Single and paired edits in a nanobody designed against toxin CcdB

The target is toxin CcdB from Sphingomonadaceae: MPQFDVHRLARSSGLVVDCQSDLLSHIDSRFVVPLVRRGEAPPPARRLNPSFTIEGEEYVMLTQTAAAVRRSELGPVVGSMAHRSLDITSAIDVLIGGV

The starting binder is a nanobody, numbered sequentially along its chain: QVQLQESGGGLVQAGGSLRLSCAASGRSFIIKMMGWFRQAPGKEREFVATIFWGSGETYYTDSVKGRFTISRDNAKNTVYLQMNSLKPDDTAVYYCAAIVLETSSSGSPYLAYYWGQGTQVTVSS

Computed backbone of the complex, before any changes:
Amino acid sequence: MPQFDVHRLARSSGLVVDCQSDLLSHIDSRFVVPLVRRGEAPPPARRLNPSFTIEGEEYVMLTQTAAAVRRSELGPVVGSMAHRSLDITSAIDVLIGGV
Amino acid sequence: QVQLQESGGGLVQAGGSLRLSCAASGRSFIIKMMGWFRQAPGKEREFVATIFWGSGETYYTDSVKGRFTISRDNAKNTVYLQMNSLKPDDTAVYYCAAIVLETSSSGSPYLAYYWGQGTQVTVSS
Repeated sequence: MPQFDVHRLARSSGLVVDCQSDLLSHIDSRFVVPLVRRGEAPPPARRLNPSFTIEGEEYVMLTQTAAAVRRSELGPVVGSMAHRSLDITSAIDVLIGGV
Repeated sequence: QVQLQESGGGLVQAGGSLRLSCAASGRSFIIKMMGWFRQAPGKEREFVATIFWGSGETYYTDSVKGRFTISRDNAKNTVYLQMNSLKPDDTAVYYCAAIVLETSSSGSPYLAYYWGQGTQVTVSS
């Protein structure tokens, strides 16, 4: 499973971005962050909540709601945010480091 | 499965107050975020307020800042919206929403998104 793929959830409507390193693809868990449509998201905090266009819709990464889930709970890939990898890793760094 | 139960809607005169509640119930879940959204007739659903469960951090849409307060009771898995100084423009169906981490019957953790059925708030002039 490539890092920064966007998955539809298997058991719920919604999208997540898979932030787990490709070097850890043997582990049965994935570190994922919810993506919520712009109109259904709180105002994004500057670097903490970047926005992405996925299938023509704008989504906000809700870094504060990150979780680990089993691989089987990830549904079909609907896109990739690998071209935004620095924005995603910066958001996670803000969450865990404060900067 | 988690269920969201809203309460506290009703009819109130302009300048009045209402308090909405939304309780999450179910087996084996952790709330990541809860919030309130509203939809007026003929309009799209819009964000009102949210609280992130871990930090307690809150966010509001500009039109409600200073009038509405979101809060939580962790022990009851319940979010509240205290709505003061209500205006006719606040008239809408108010929806509770949540992002939760659940555990399946086989022990697999998964994320799920839930919406309540909505509660009507009507502010008369």

All structures and effects on binding described here are computed predictions, not laboratory measurements.

(1) Y110R replaces binder Tyr110, a CDR3 residue that rests against target Arg11 and Glu73. The edit is predicted to diminish binding. Arg110 still touches Glu73 but brings its positive charge close to Arg11, and repulsion probably outweighs any attraction to the glutamate. The starting design remains the incumbent.

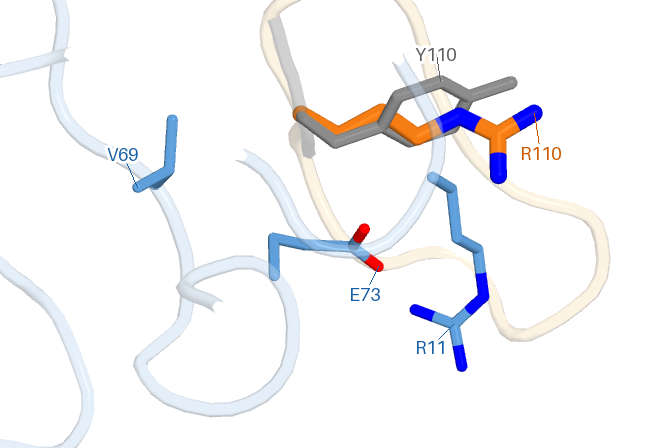
Y110R near target Arg11, Val69 and Glu73, with the old side chain in gray, the new one in orange and target residues in blue. In every panel, a dashed line is a polar contact in that particular model; a bond that most other predictions lack is treated as absent in the text.

(2) F52H/P109K changes CDR2 Phe52, which lies against target Pro42, Gln64 and Thr65, and CDR3 Pro109, which touches target Arg70. Predicted binding is greatly diminished, and the pair is dropped. The binder can no longer be placed with confidence. A more polar ring at 52, a lysine near Arg70 or the loss of proline's rigidity could each contribute.

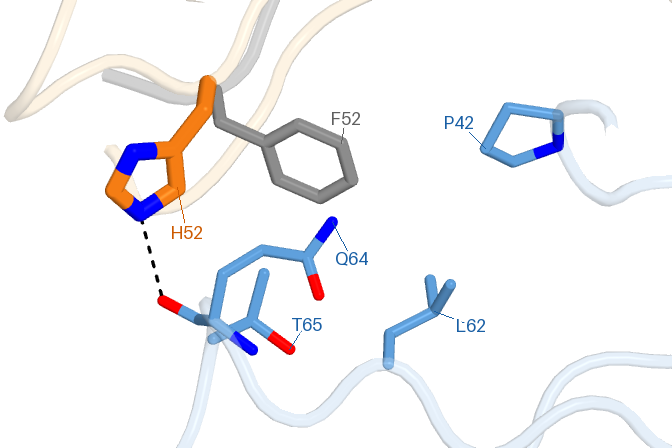
F52H with target Pro42, Leu62, Gln64 and Thr65.

(3) K32R/S108G alters CDR1 Lys32, which contacts target Thr65 and hydrogen-bonds to the Ala66 backbone, and CDR3 Ser108, which touches and hydrogen-bonds to target Arg70. The pair is predicted to diminish binding and is not kept. Arg32 reproduces the lysine's contacts, whereas Gly108 only grazes Arg70. Binder Ser106 gains a hydrogen bond to target Arg11, and binder Leu111 loses target Leu9. Removing the serine hydroxyl is a plausible cost, although neither edit is tested alone.

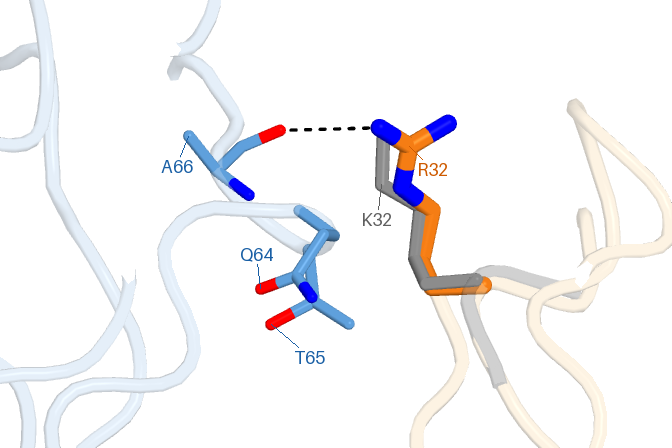
K32R beside target Gln64, Thr65 and Ala66.

(4) Y110F/Y113H edits two CDR3 tyrosines. Tyr110 touches target Arg11 and Glu73, while Tyr113 lies against target Leu9 and Gly14, hydrogen-bonds to the Leu15 backbone and bonds through its own backbone to Ser12. Binding is predicted to diminish, so the incumbent stands. Phe110 keeps both neighbours, but His113 retains only Gly14 and the Ser12 bond. The smaller, more polar ring may cover this nonpolar surface less well, though the hydroxyl removed at 110 could also matter.

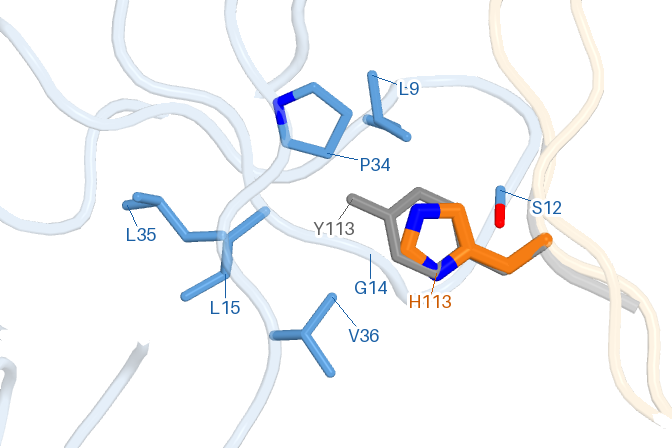
Y113H among target Leu9, Ser12, Gly14, Leu15, Pro34 and Val36.

(5) E57F replaces CDR2 Glu57, which has no persistent contact with the target. The edit is predicted to diminish binding sharply and is discarded. No reliable arrangement of the complex emerges, and the contacts offer no explanation.

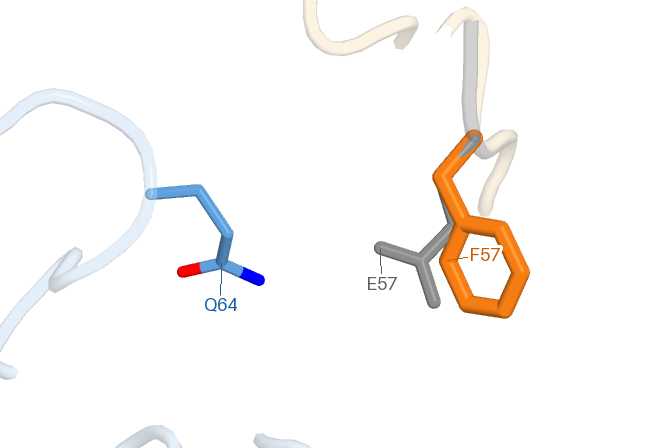
E57F with target Gln64.

(6) Y110L puts a branched aliphatic side chain in place of the binder ring that touches target Arg11 and Glu73. Predicted binding is strongly diminished, and Tyr110 stays. The binder's placement becomes uncertain. Leucine lacks the flat face and polar tip that probably suit tyrosine to these long, charged neighbours.

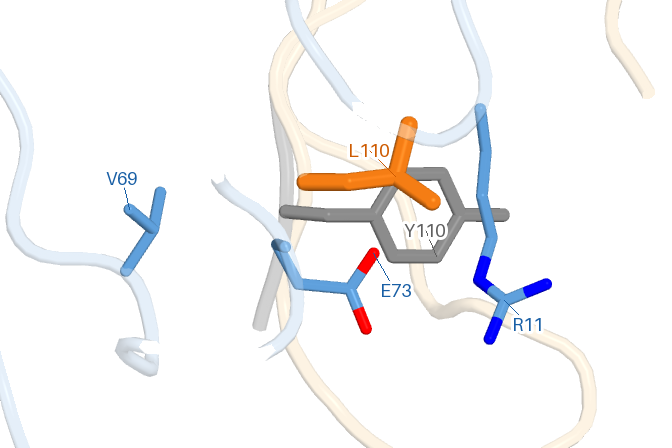
Y110L near target Arg11, Val69 and Glu73.

(7) Y110P substitutes proline for the same tyrosine beside target Arg11 and Glu73. This too is predicted to diminish binding greatly and is set aside. The model finds no dependable binding mode. Proline has little reach and constrains the backbone, so it may both forfeit the ring's contacts and distort CDR3.

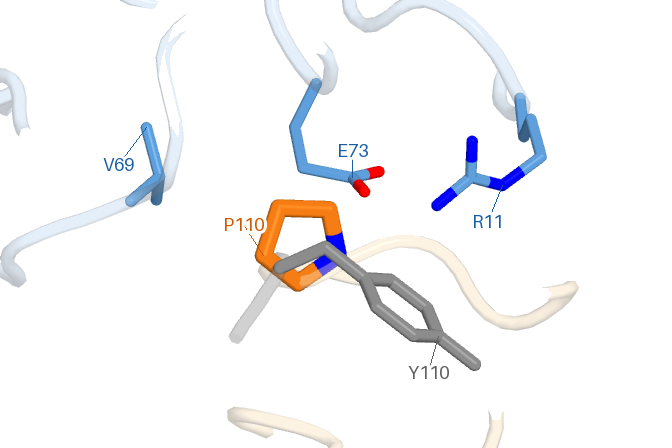
Y110P near target Arg11, Val69 and Glu73.

(8) K32L/S104G changes binder Lys32, the partner of target Thr65 and the Ala66 backbone, and CDR3 Ser104, which only brushes target Arg11. The pair is predicted to diminish binding severely, leaving the starting design as the incumbent. The complex is too uncertain for contacts to be assigned. A leucine side chain cannot donate the hydrogen bond that lysine and arginine both make, and glycine may loosen the loop, but the two effects cannot be separated.

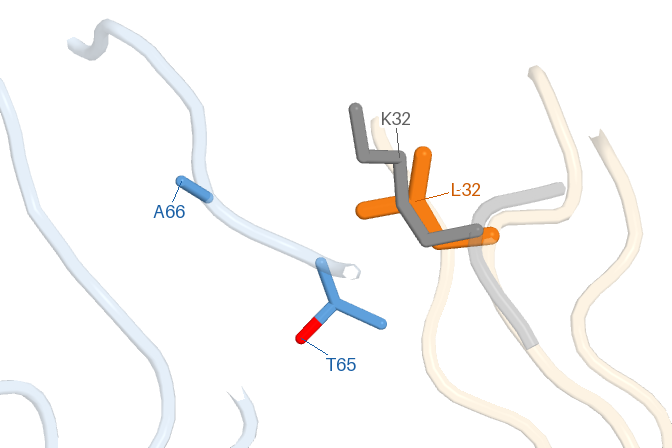
K32L beside target Thr65 and Ala66.

(9) Y113F removes the hydroxyl from binder Tyr113, which contacts target Leu9 and Gly14 and forms hydrogen bonds with Ser12 and Leu15. The edit is predicted to boost binding, and this design becomes the incumbent. Phe113 gives up the Leu15 bond, keeps the other contacts and adds target Pro34. Fitting a nonpolar ring against this hydrophobic patch appears to be worth more than the lost hydrogen bond.

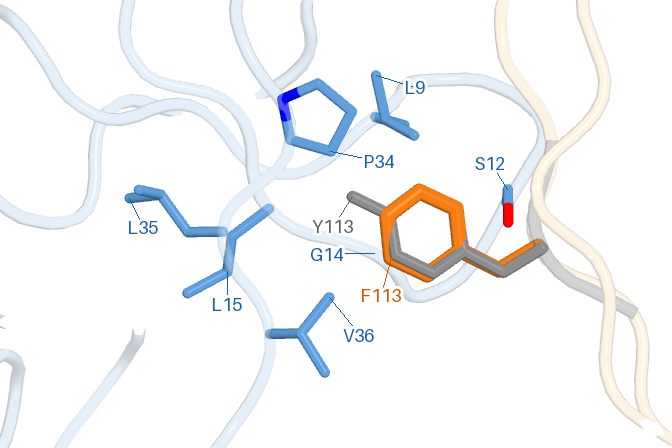
Y113F among target Leu9, Ser12, Gly14, Leu15, Pro34 and Val36.

(10) F113N exchanges that ring, which sits against target Leu9, Gly14 and Pro34 and has a backbone bond to Ser12, for a short amide. Binding is predicted to diminish greatly, so Phe113 is retained. The binder has no well-defined position on the target. Asparagine is probably too small and polar for the patch, consistent with the contacts that histidine loses in design 4.

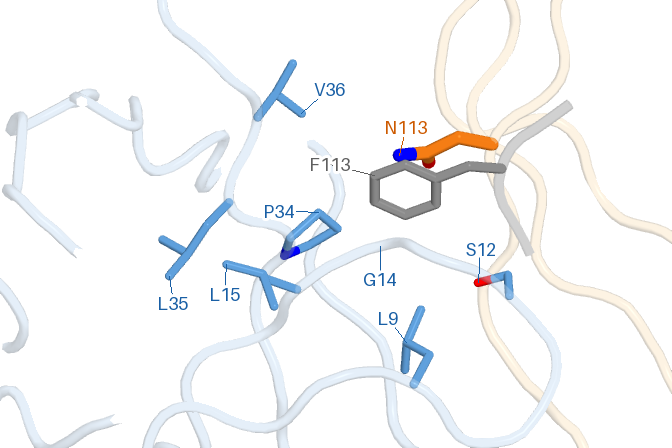
F113N among target Leu9, Ser12, Gly14, Leu15, Pro34 and Val36.

(11) S108Y enlarges binder Ser108, which touches and hydrogen-bonds to target Arg70. The edit is predicted to diminish binding and is not adopted. Tyr108 leans on Arg70 without a hydrogen bond. Since glycine also loses that bond, the position seems to favor a hydroxyl held close to the backbone.

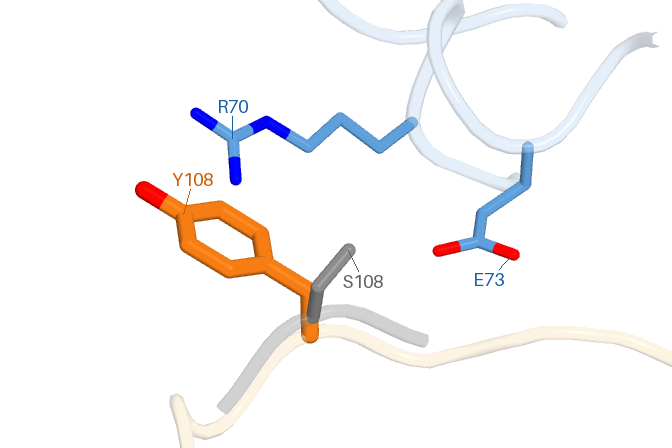
S108Y with target Arg70 and Glu73.

(12) L111F changes CDR3 Leu111, which nestles against target Leu9, Pro34, Ala67 and Val69. Predicted binding is boosted, and the new incumbent carries L111F/Y113F. Phe111 keeps those neighbours, reaches target Val32 and Thr65, and takes over the backbone hydrogen bond to Ser12 from binder Phe113. Binder Ser108 gains a hydrogen bond to target Glu73, while binder Phe47 and Ile99 lose target Ala41 and Pro34, respectively. The ring probably fills the hydrophobic surface over the target's strands more completely than leucine.

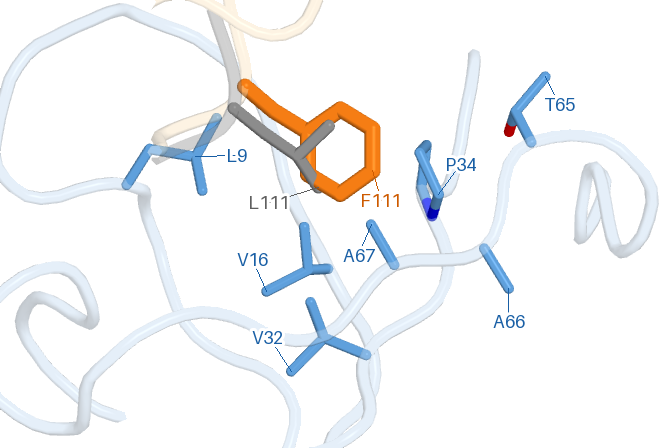
L111F among target Leu9, Val16, Val32, Pro34, Thr65 and Ala67.

(13) Y59D replaces CDR2 Tyr59, which in the incumbent only skims target Pro42, Pro43, Ala45 and Gln64. Predicted binding is essentially unchanged, and the edit is not carried forward. Asp59 lightly touches Pro43, and binder Ser108 now also presses against target Glu73. Tolerance of so different a side chain suggests that position 59 contributes little directly.

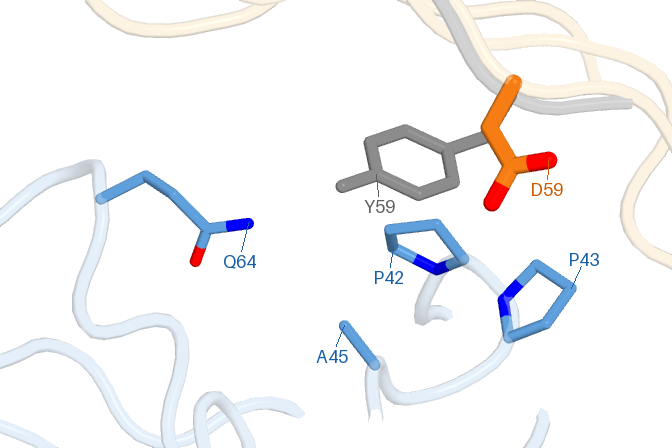
Y59D near target Pro42, Pro43, Ala45 and Gln64.

(14) L101W introduces an indole at CDR3 Leu101, which touches target Ala67. The edit is predicted to diminish binding substantially, and the incumbent stands. Trp101 contacts target Val32, Pro34, Ala67 and Val69 and hydrogen-bonds to the Thr65 backbone. However, binder Phe111 loses Val32 and its Ser12 bond, and binder Ser108 no longer rests on target Arg70. Although Phe111 picks up target Gly14 and Phe113 reaches target Glu40, the indole probably competes for space that Phe111 already fills, displacing the loop.

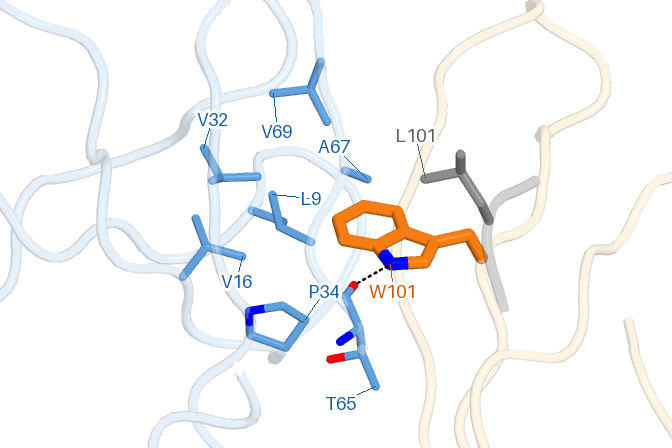
L101W among target Leu9, Val32, Pro34, Thr65, Ala67 and Val69.

(15) S104T adds a methyl group to binder Ser104, which grazes target Arg11. The predicted effect on binding is neutral, so serine stays. Thr104 makes fuller contact with Arg11, but binder Ser108 loses its hydrogen bond to target Glu73, and the two changes may cancel.

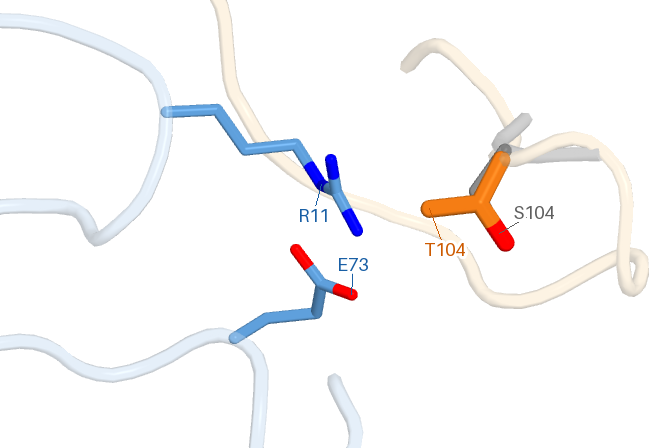
S104T with target Arg11 and Glu73.

(16) Y59L/T103I changes binder Tyr59, in light contact with target Pro42, Pro43, Ala45 and Gln64, and CDR3 Thr103, which has no lasting target contact. Together they are predicted to boost binding, and both join the incumbent. Leu59 merely brushes the two prolines, and Ile103 still makes no steady contact. The contacts do not explain the gain, and neither edit can be credited alone.

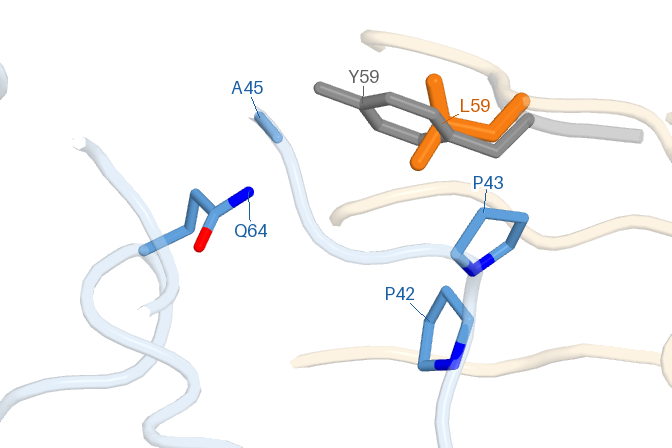
Y59L near target Pro42, Pro43, Ala45 and Gln64.

(17) Y110L is applied to the current incumbent, in which Tyr110 still touches target Arg11 and Glu73. Predicted binding is again greatly diminished, and the tyrosine stays. Leu110 keeps Glu73 but loses Arg11, and binder Phe111 loses its backbone bond to target Ser12. The aromatic ring may therefore both engage Arg11 and help to position the adjacent residue.

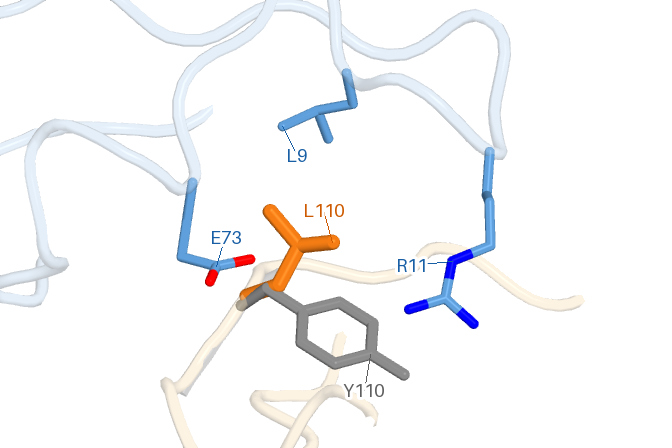
Y110L with target Leu9, Arg11 and Glu73.

The best design overall is design 16, which carries Y59L/T103I/L111F/Y113F. It has a confidently modelled interface and is predicted to bind far better than the starting nanobody.

Its sequence is: QVQLQESGGGLVQAGGSLRLSCAASGRSFIIKMMGWFRQAPGKEREFVATIFWGSGETLYTDSVKGRFTISRDNAKNTVYLQMNSLKPDDTAVYYCAAIVLEISSSGSPYFAFYWGQGTQVTVSS

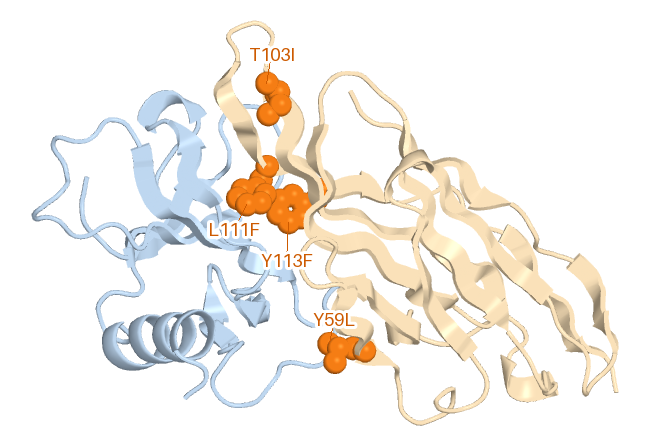
The final complex, with the target in pale blue, the binder in pale orange and the side chains that differ from the start as orange spheres.

The predictions favor a binder whose CDR3 covers the hydrophobic patch around target Leu9 and Pro34 with phenylalanines at 111 and 113, extending to target Val32, Val36 and Ala67. Leucine is preferred to tryptophan at neighbouring position 101. At the charged edge, the model favors tyrosine at 110, against target Arg11 and Glu73, and serine at 108, which hydrogen-bonds to Glu73 in the final design.

Binder Lys32 donates a hydrogen bond to the target Ala66 backbone, and Phe52 lies against target Gln64 and Thr65. Both seem worth keeping, although they are edited only in pairs. The rest of the interface is untested: binder Met33, Phe37, Phe47, Thr50 and Trp115 meet the target loop from Glu40 to Pro43, and framework Arg45 forms a salt bridge with Glu40.

Positions 59 and 104 appear more tolerant. The predictions disfavor positive charge, leucine or proline at 110, a small polar residue at 113, added bulk at 101 or 108, and phenylalanine at 57.